Biochemist: The target is phosphopantetheine adenylyltransferase from Flavobacteriales, an enzyme of coenzyme A biosynthesis, and the binder is a 91-residue minibinder.

Target sequence: MKKSACFPGSFDPFTKGHEDIIRKGLDLFDEIVIAVGINSTKNYLFPLENRLKHIQSCFENQPKIRVITYQKLTVDLCKDEGCNYILRGLRDVKDFNYEVPIALMNRSMTDIETVFLIPDTSLFAINATIIREIYKNGGKIDKYVTNFEQLVK

Starting binder: DEETREILLQIKRLVKRNPKFSAKQVIIVLFALLQVIQNGNITDEDKDLIREIVDRLGIDFSEDELRKELKKIGPGLSDETIDELLDIIKR

Structure prediction before any mutation:
């Protein structure tokens, strides 16, 4: 049976932390659908087109990966895309406290299971919120973001 | 903050899909809300979202029953954290 996972997020921006989780996930899943959420009430730092192009550039020639957008519940996205799994990363207790209850909700209300992977410890400090603050203040973020030029051109 | 609001909106949308909730599902949703409350600065808008979610659940547990059930699934939960949720629900 083909094993497909959704990896949902805003990806504002897509970071080396996100990338590490997905690359580790390729050892477990036959397909990973990277799903970029659209929320019309949210102010994103990077335009949607840039975020999509950027993520796609990180996985050129990787047939196991698809990049899409979505405006629905993650579990409904999983049903529509044929994914029985949600892939997430865990770095610390704060992640655990948020992620595990949501995963329990999803499993309780659907048949979608959540798989957690732990990124390399060198990537634990990478956080999209902190990266956005660095960028807003004129700092360089290229060391946290693979193919940074694709995010901003 | 923005992660807090995004998580609350996701919870709200999932809860709105379901016509009815088992007792176990109610407790899981409340546990998720407690984690959001513990981890973020909860704005008045966030409290309104939490109240909308709880209203949709149709809680028929007593306060003592809720504490008991929440502590079963999260034995490290403090009474203070549970009180914070209950205060938001009451108003």
């Amino acid at each position: 049976m083909k094993k497909s996972a959704c990896f949902p997020g805003s990806f504002d921006p897509f970071t080396k932390g996100h990338e590490d989780i997905i690359r580790k996930g390729l050892d477990l899943f036959d397909e990973i659908v990277i799903a970029v959420g659209i929320n019309s009430t949210k102010n994103y730092l990077f335009p949607l087109e840039n975020r999509l192009k950027h993520i796609q550039s990180c996985f050129e020639n990787q047939p196991k990966i698809r990049v899409i957008t979505y405006q629905k519940l993650t579990v409904d996205l999983c049903k529509d895309e044929g994914c029985n799994y949600i892939l997430r990363g865990l770095r610390d207790v704060k992640d655990f406290n948020y992620e595990v209850p949501i995963a329990l909700m999803n499993r309780s209300m659907t048949d979608i299971e959540t798989v957690f992977l732990i990124p390399d410890t060198s990537l634990f400090a990478i956080n999209a919120t902190i990266i956005r603050e660095i960028y807003k203040n004129g700092g360089k973020i290229d060391k946290y973001v693979t193919n940074f030029e694709q995010l901003v051109k | 903050d923005e992660e807090t609001r995004e998580i609350l909106l996701q919870i709200k949308r999932l809860v709105k899909r379901n016509p009815k909730f088992s007792a176990k599902q109610v407790i899981i949703v409340l546990f998720a809300l407690l984690q959001v409350i513990q981890n973020g600065n909860i704005t008045d808008e966030d409290k309104d979202l939490i109240r909308e979610i709880v209203d949709r659940l149709g809680i028929d547990f007593s306060e003592d029953e809720l504490r008991k059930e929440l502590k079963k699934i999260g034995p490290g939960l403090s009474d203070e954290t549970i009180d914070e949720l209950l205060d938001i629900i009451k108003r």

What does the site look like?

Structural biologist: It is mostly helical. The target's Tyr98, Pro101, Ile102, Met105 and Met109 form a nonpolar surface, with Leu73 and charged residues such as Asp76, Lys94 and Asp95 around it. The binder meets it mainly with its first two helices. Every structure and binding outcome here is a computed prediction, with no assay behind it.

Biochemist: What happens with p.Glu6Phe, in the binder's first helix?

Structural biologist: That design scores level with the start, so Glu6 stays. The glutamate only grazes the target's Lys42, and the phenylalanine only grazes the target's Asn39. The ring apparently finds little to bury itself against.

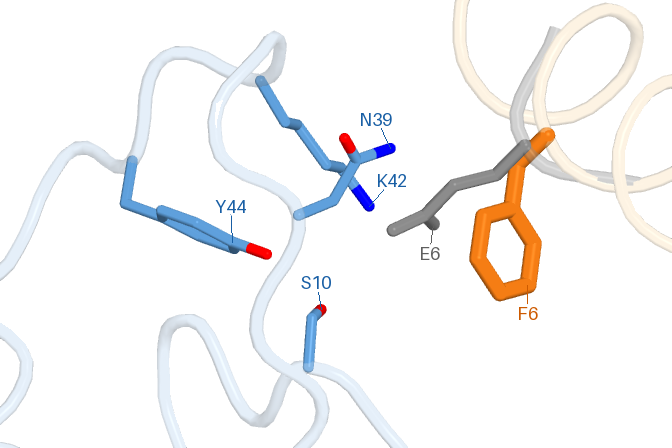
The p.Glu6Phe mutation near the target's Asn39 and Lys42, with the old side chain gray, the new one orange and target residues blue. Each close-up shows one of several predicted models, with close polar atoms joined by dashes; the description keeps to bonds found in a majority of the models.

Biochemist: And p.Arg17His, further along that helix?

Structural biologist: It also scores about even with the start and is not kept. Arginine lies against the target's Leu73 and forms a salt bridge with Asp76, but sits near the like charge of Lys79. Histidine keeps the Leu73 contact, hydrogen-bonds to Asp76 and avoids that repulsion, which may make it a fair trade.

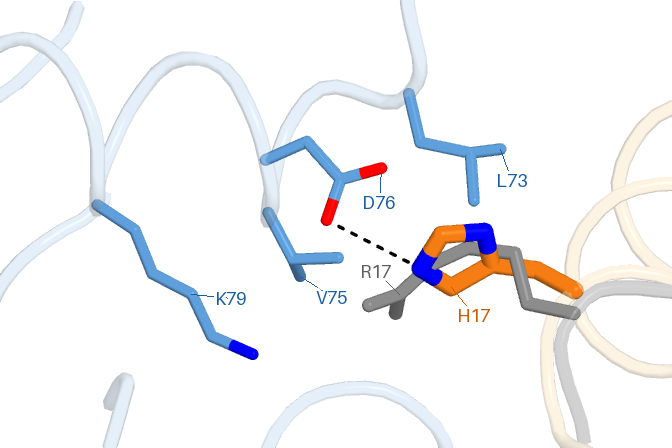
The p.Arg17His mutation with the target's Leu73, Val75, Asp76 and Lys79.

Biochemist: How does p.Thr4Ala fare, near the start of the first helix?

Structural biologist: It scores above the start and becomes the best design so far. Both side chains merely brush the target's Tyr98, and the binder's Glu3 now sits near the target's Asp95, a like charge, so the contacts don't explain the gain. Alanine's greater preference for helices might.

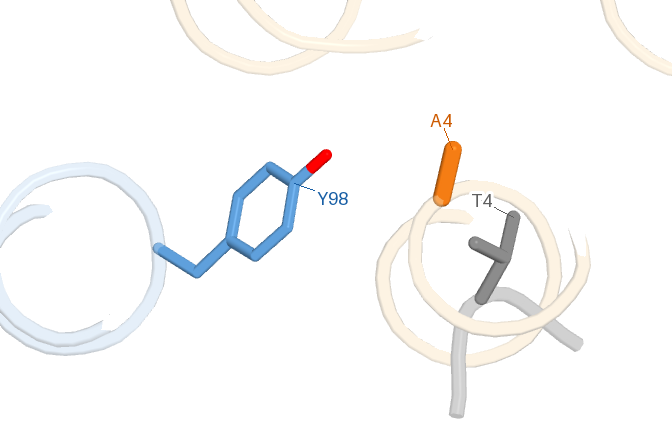
The p.Thr4Ala mutation beside the target's Tyr98.

Biochemist: What about p.Gln35His, in the second helix?

Structural biologist: This one scores below the best design so far, and Gln35 stays. Either residue rests on the target's Pro101, so no contact is obviously lost. A rigid ring may fit there less comfortably than flexible glutamine.

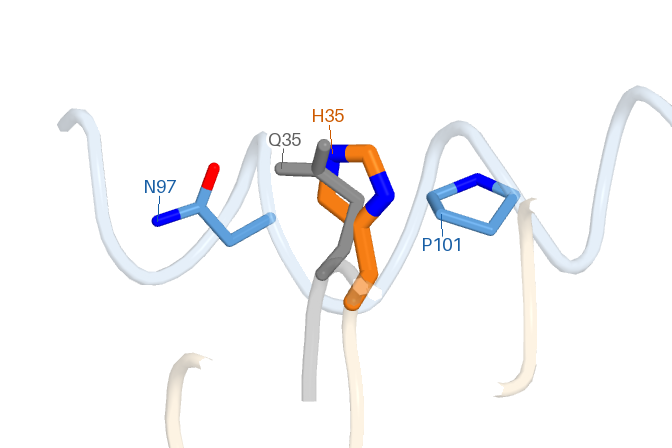
The p.Gln35His mutation with the target's Asn97 and Pro101.

Biochemist: Back in the first helix, what does p.Gln10Val do?

Structural biologist: It scores on a par with the best design so far and is left out. Valine leans on the target's Ile102 just as glutamine does, and making that contact more hydrophobic brings no evident benefit.

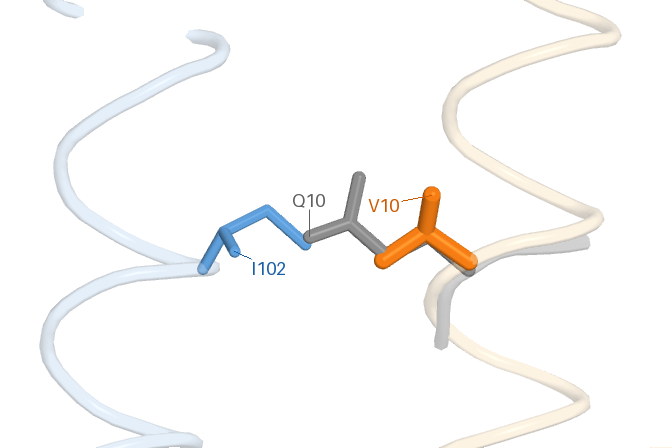
The p.Gln10Val mutation beside the target's Ile102.

Biochemist: And p.Ala32Gly, in the second helix?

Structural biologist: The design scores much the same as the best design so far, so Ala32 remains. Alanine's methyl group sits against the target's Pro101, whereas glycine only skims Pro101 and Met105. That small contact seems dispensable.

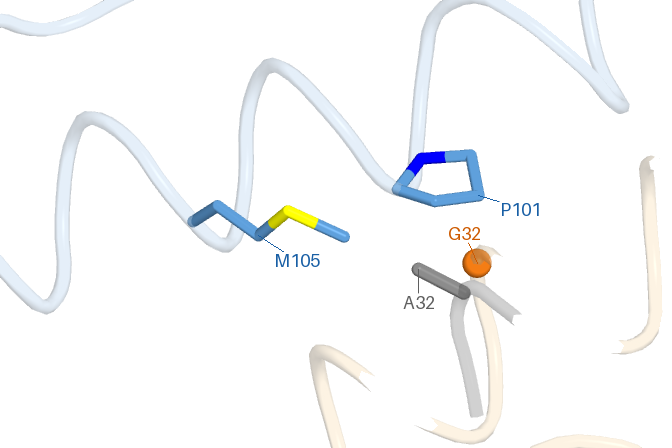
The p.Ala32Gly mutation with the target's Pro101 and Met105.

Biochemist: What does p.Arg17Met give?

Structural biologist: A design that scores below the best design so far and is dropped. Methionine lies against the target's Leu73 and Val75 but cannot pair with Asp76. Since histidine holds level with only a hydrogen bond, this position probably needs a polar partner for the aspartate more than a full charge.

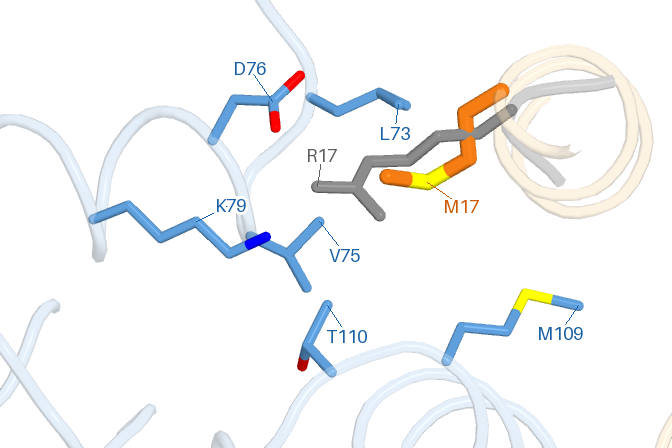
The p.Arg17Met mutation with the target's Leu73, Val75, Asp76 and Lys79.

Biochemist: How about p.Asn18Tyr, in the loop after the first helix?

Structural biologist: It scores above the best design so far and is carried forward with Ala4. Asparagine and tyrosine both contact the target's Met109. An aromatic ring offers a broader nonpolar face and interacts well with methionine's sulfur, which may explain the gain.

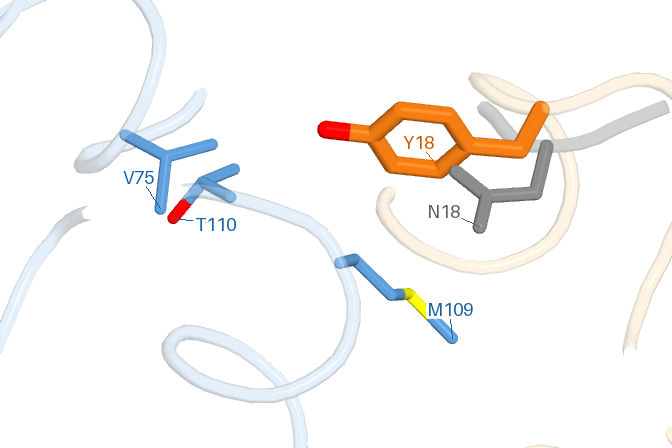
The p.Asn18Tyr mutation with the target's Val75, Met109 and Thr110.

Biochemist: What follows from p.Glu3Arg, a charge reversal in the first helix?

Structural biologist: The design scores above the best design so far and replaces it. Glutamate forms a salt bridge with the target's Lys94 and rests on Tyr98. Arginine keeps Tyr98 and bridges to Asp95 and Glu99 instead, which seems to outweigh its closeness to the target's Arg91. The binder's Ile7 also gains contact with the target's Ile102, and its Val36 with Tyr98.

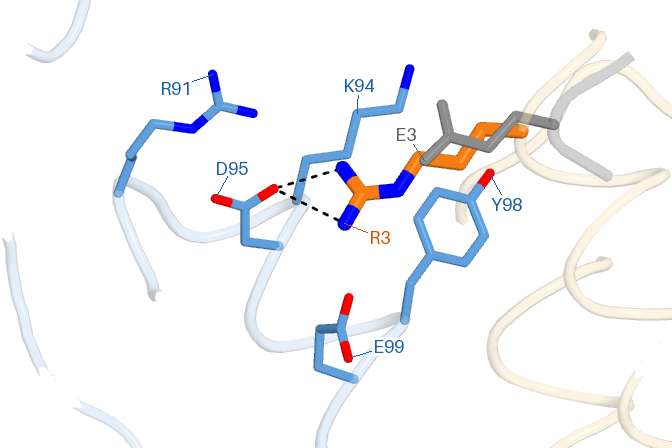
The p.Glu3Arg mutation with the target's Arg91, Lys94, Asp95, Tyr98 and Glu99.

Biochemist: And p.Phe61Met, in a later binder loop?

Structural biologist: It scores neither above nor below the best design so far and is not adopted. Neither side chain makes lasting contact with the target, which fits that result.

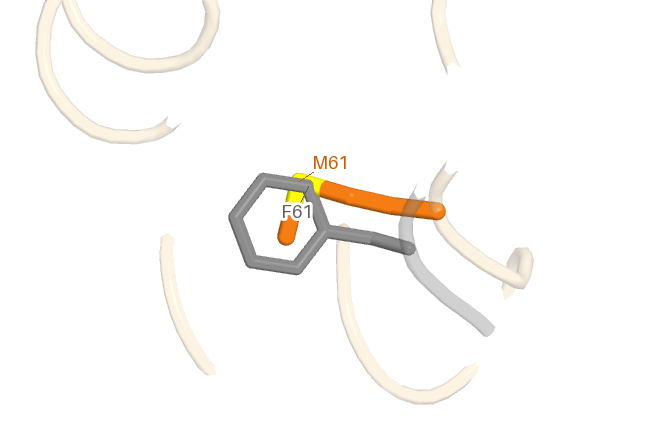
The p.Phe61Met mutation, with no target residue close enough to be drawn.

Biochemist: What about p.Asn39Ala, in the binder's second helix?

Structural biologist: That scores below the best design so far, so the asparagine stays. It nestles against the target's Asn97 and hydrogen-bonds to it, with a backbone hydrogen bond to Tyr98 as well. Alanine retains only a nonpolar contact with Tyr98, and the lost bonds are the likely cost.

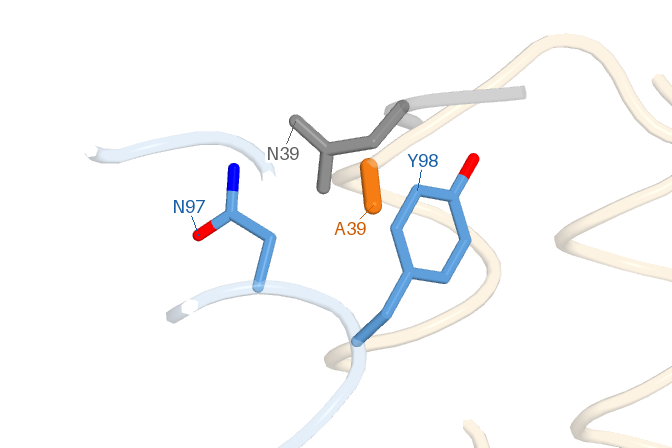
The binder's p.Asn39Ala mutation with the target's Asn97 and Tyr98.

Biochemist: How does p.Gln35Leu compare?

Structural biologist: It scores far below the best design so far and is discarded. Leucine still meets the target's Pro101, but the binder's Ile28 loses the target's Met105 and its Val36 loses Tyr98, despite new contacts with Leu73 and Met109 elsewhere. With histidine also falling short, I suspect this spot suits a slender polar side chain, and that branched leucine shifts the helix.

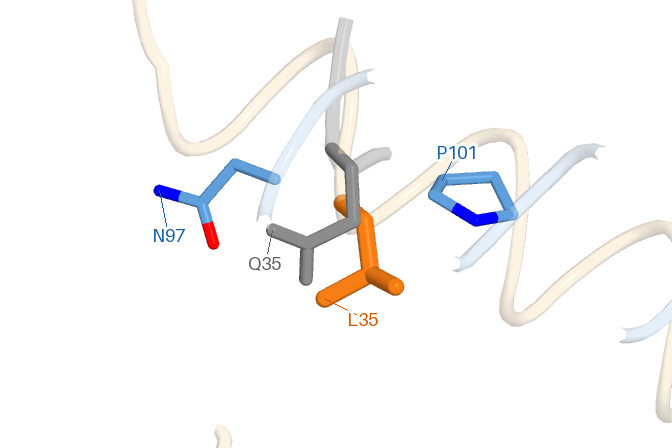
The p.Gln35Leu mutation with the target's Asn97 and Pro101.

Biochemist: And p.Arg3Asp?

Structural biologist: This design scores below the best design so far, and Arg3 is retained. Aspartate behaves like the original glutamate, pairing with the target's Lys94 and touching Tyr98, while the bridges to Asp95 and Glu99 disappear. Both acids trail arginine, suggesting that the target's acidic pair is the more useful partner.

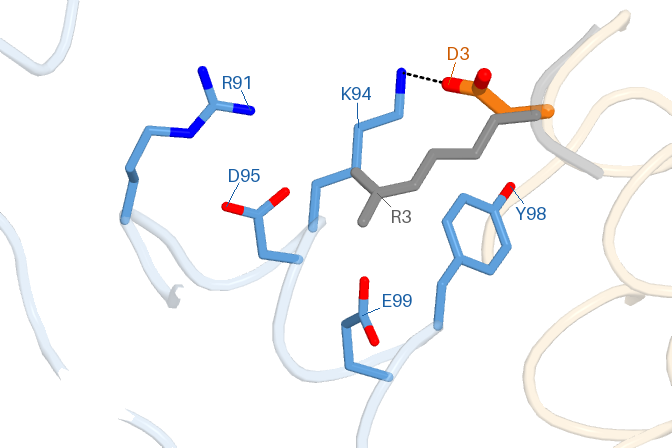
The p.Arg3Asp mutation with the target's Arg91, Lys94, Asp95, Tyr98 and Glu99.

Biochemist: What does p.Gln10Glu do?

Structural biologist: It scores about level with the best design so far, so Gln10 stays. Glutamine, now only brushing the target's Ile102, gives way to a glutamate that hydrogen-bonds to Thr74. With valine also neutral, this position looks tolerant.

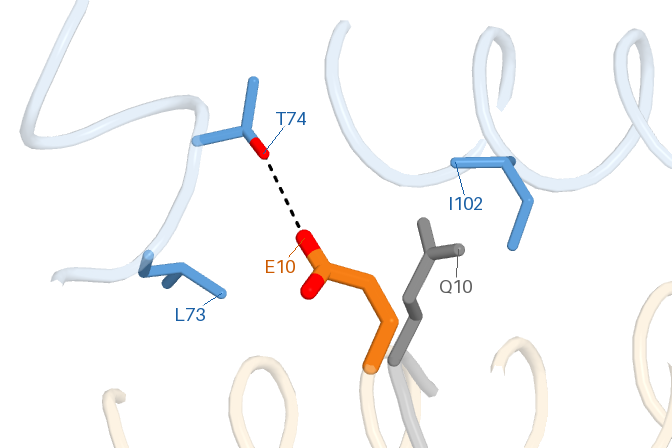
The p.Gln10Glu mutation with the target's Leu73, Thr74 and Ile102.

Biochemist: And p.Ile7Thr, in the first helix?

Structural biologist: It scores above the best design so far and is kept. Threonine sits against the target's Tyr98 and Ile102, as isoleucine does. Elsewhere, the binder's Arg13 gains the target's Leu73, its Val36 loses Tyr98, and its Asn39 trades the backbone hydrogen bond to Tyr98 for packing. The contacts give no clear reason, though a smaller side chain may let the helices settle differently.

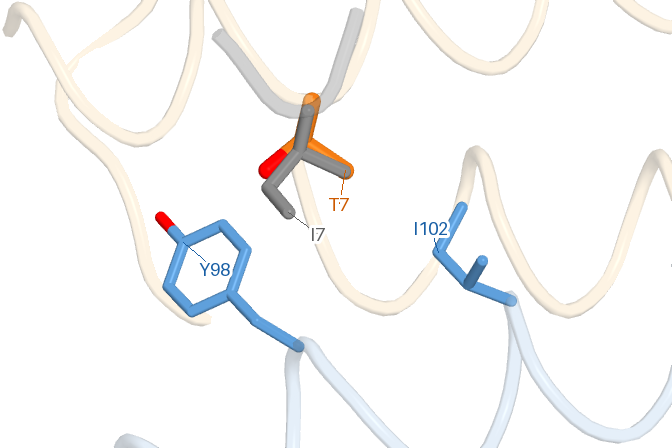
The p.Ile7Thr mutation with the target's Tyr98 and Ile102.

Biochemist: Which design is best overall?

Structural biologist: The one combining p.Glu3Arg, p.Thr4Ala, p.Ile7Thr and p.Asn18Tyr. It scores far above the start, and its interface is predicted with confidence.

Final binder: DERARETLLQIKRLVKRYPKFSAKQVIIVLFALLQVIQNGNITDEDKDLIREIVDRLGIDFSEDELRKELKKIGPGLSDETIDELLDIIKR

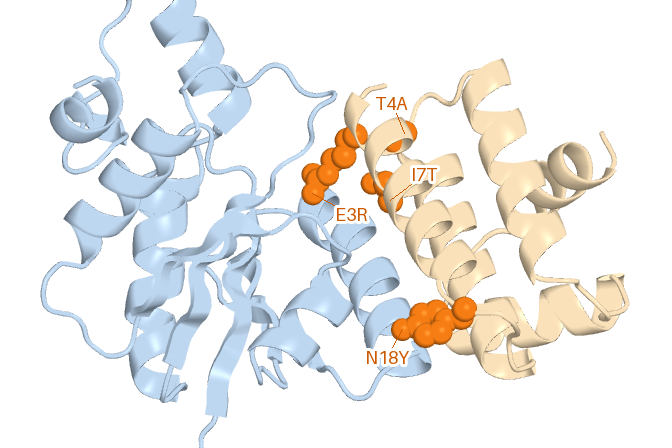
The whole final complex, with the target pale blue, the binder pale orange and side chains that differ from the start as orange spheres.

Biochemist: So what does this target want from a binder?

Structural biologist: The predictions favor a nonpolar center with well-matched polar edges. The binder's Ile11, Leu14, Phe21, Ile28, Val29, Phe31 and Ala32 cover the target's Pro101, Ile102, Leu104, Met105 and Met109, though of these binder positions only 32 is varied here. They also favor tyrosine at binder position 18, against Met109, and the smaller alanine and threonine at 4 and 7, beside Tyr98.

At the edges, they favor arginine at 3 for the target's Asp95 and Glu99, a hydrogen-bond donor at 17 for Asp76, glutamine at 35 over Pro101, and asparagine at 39 for Asn97. Binder positions 6, 10 and 61 seem to matter little. For predicted binding, avoid an acid at 3, a nonpolar replacement at 17 or 39, and histidine or especially leucine at 35.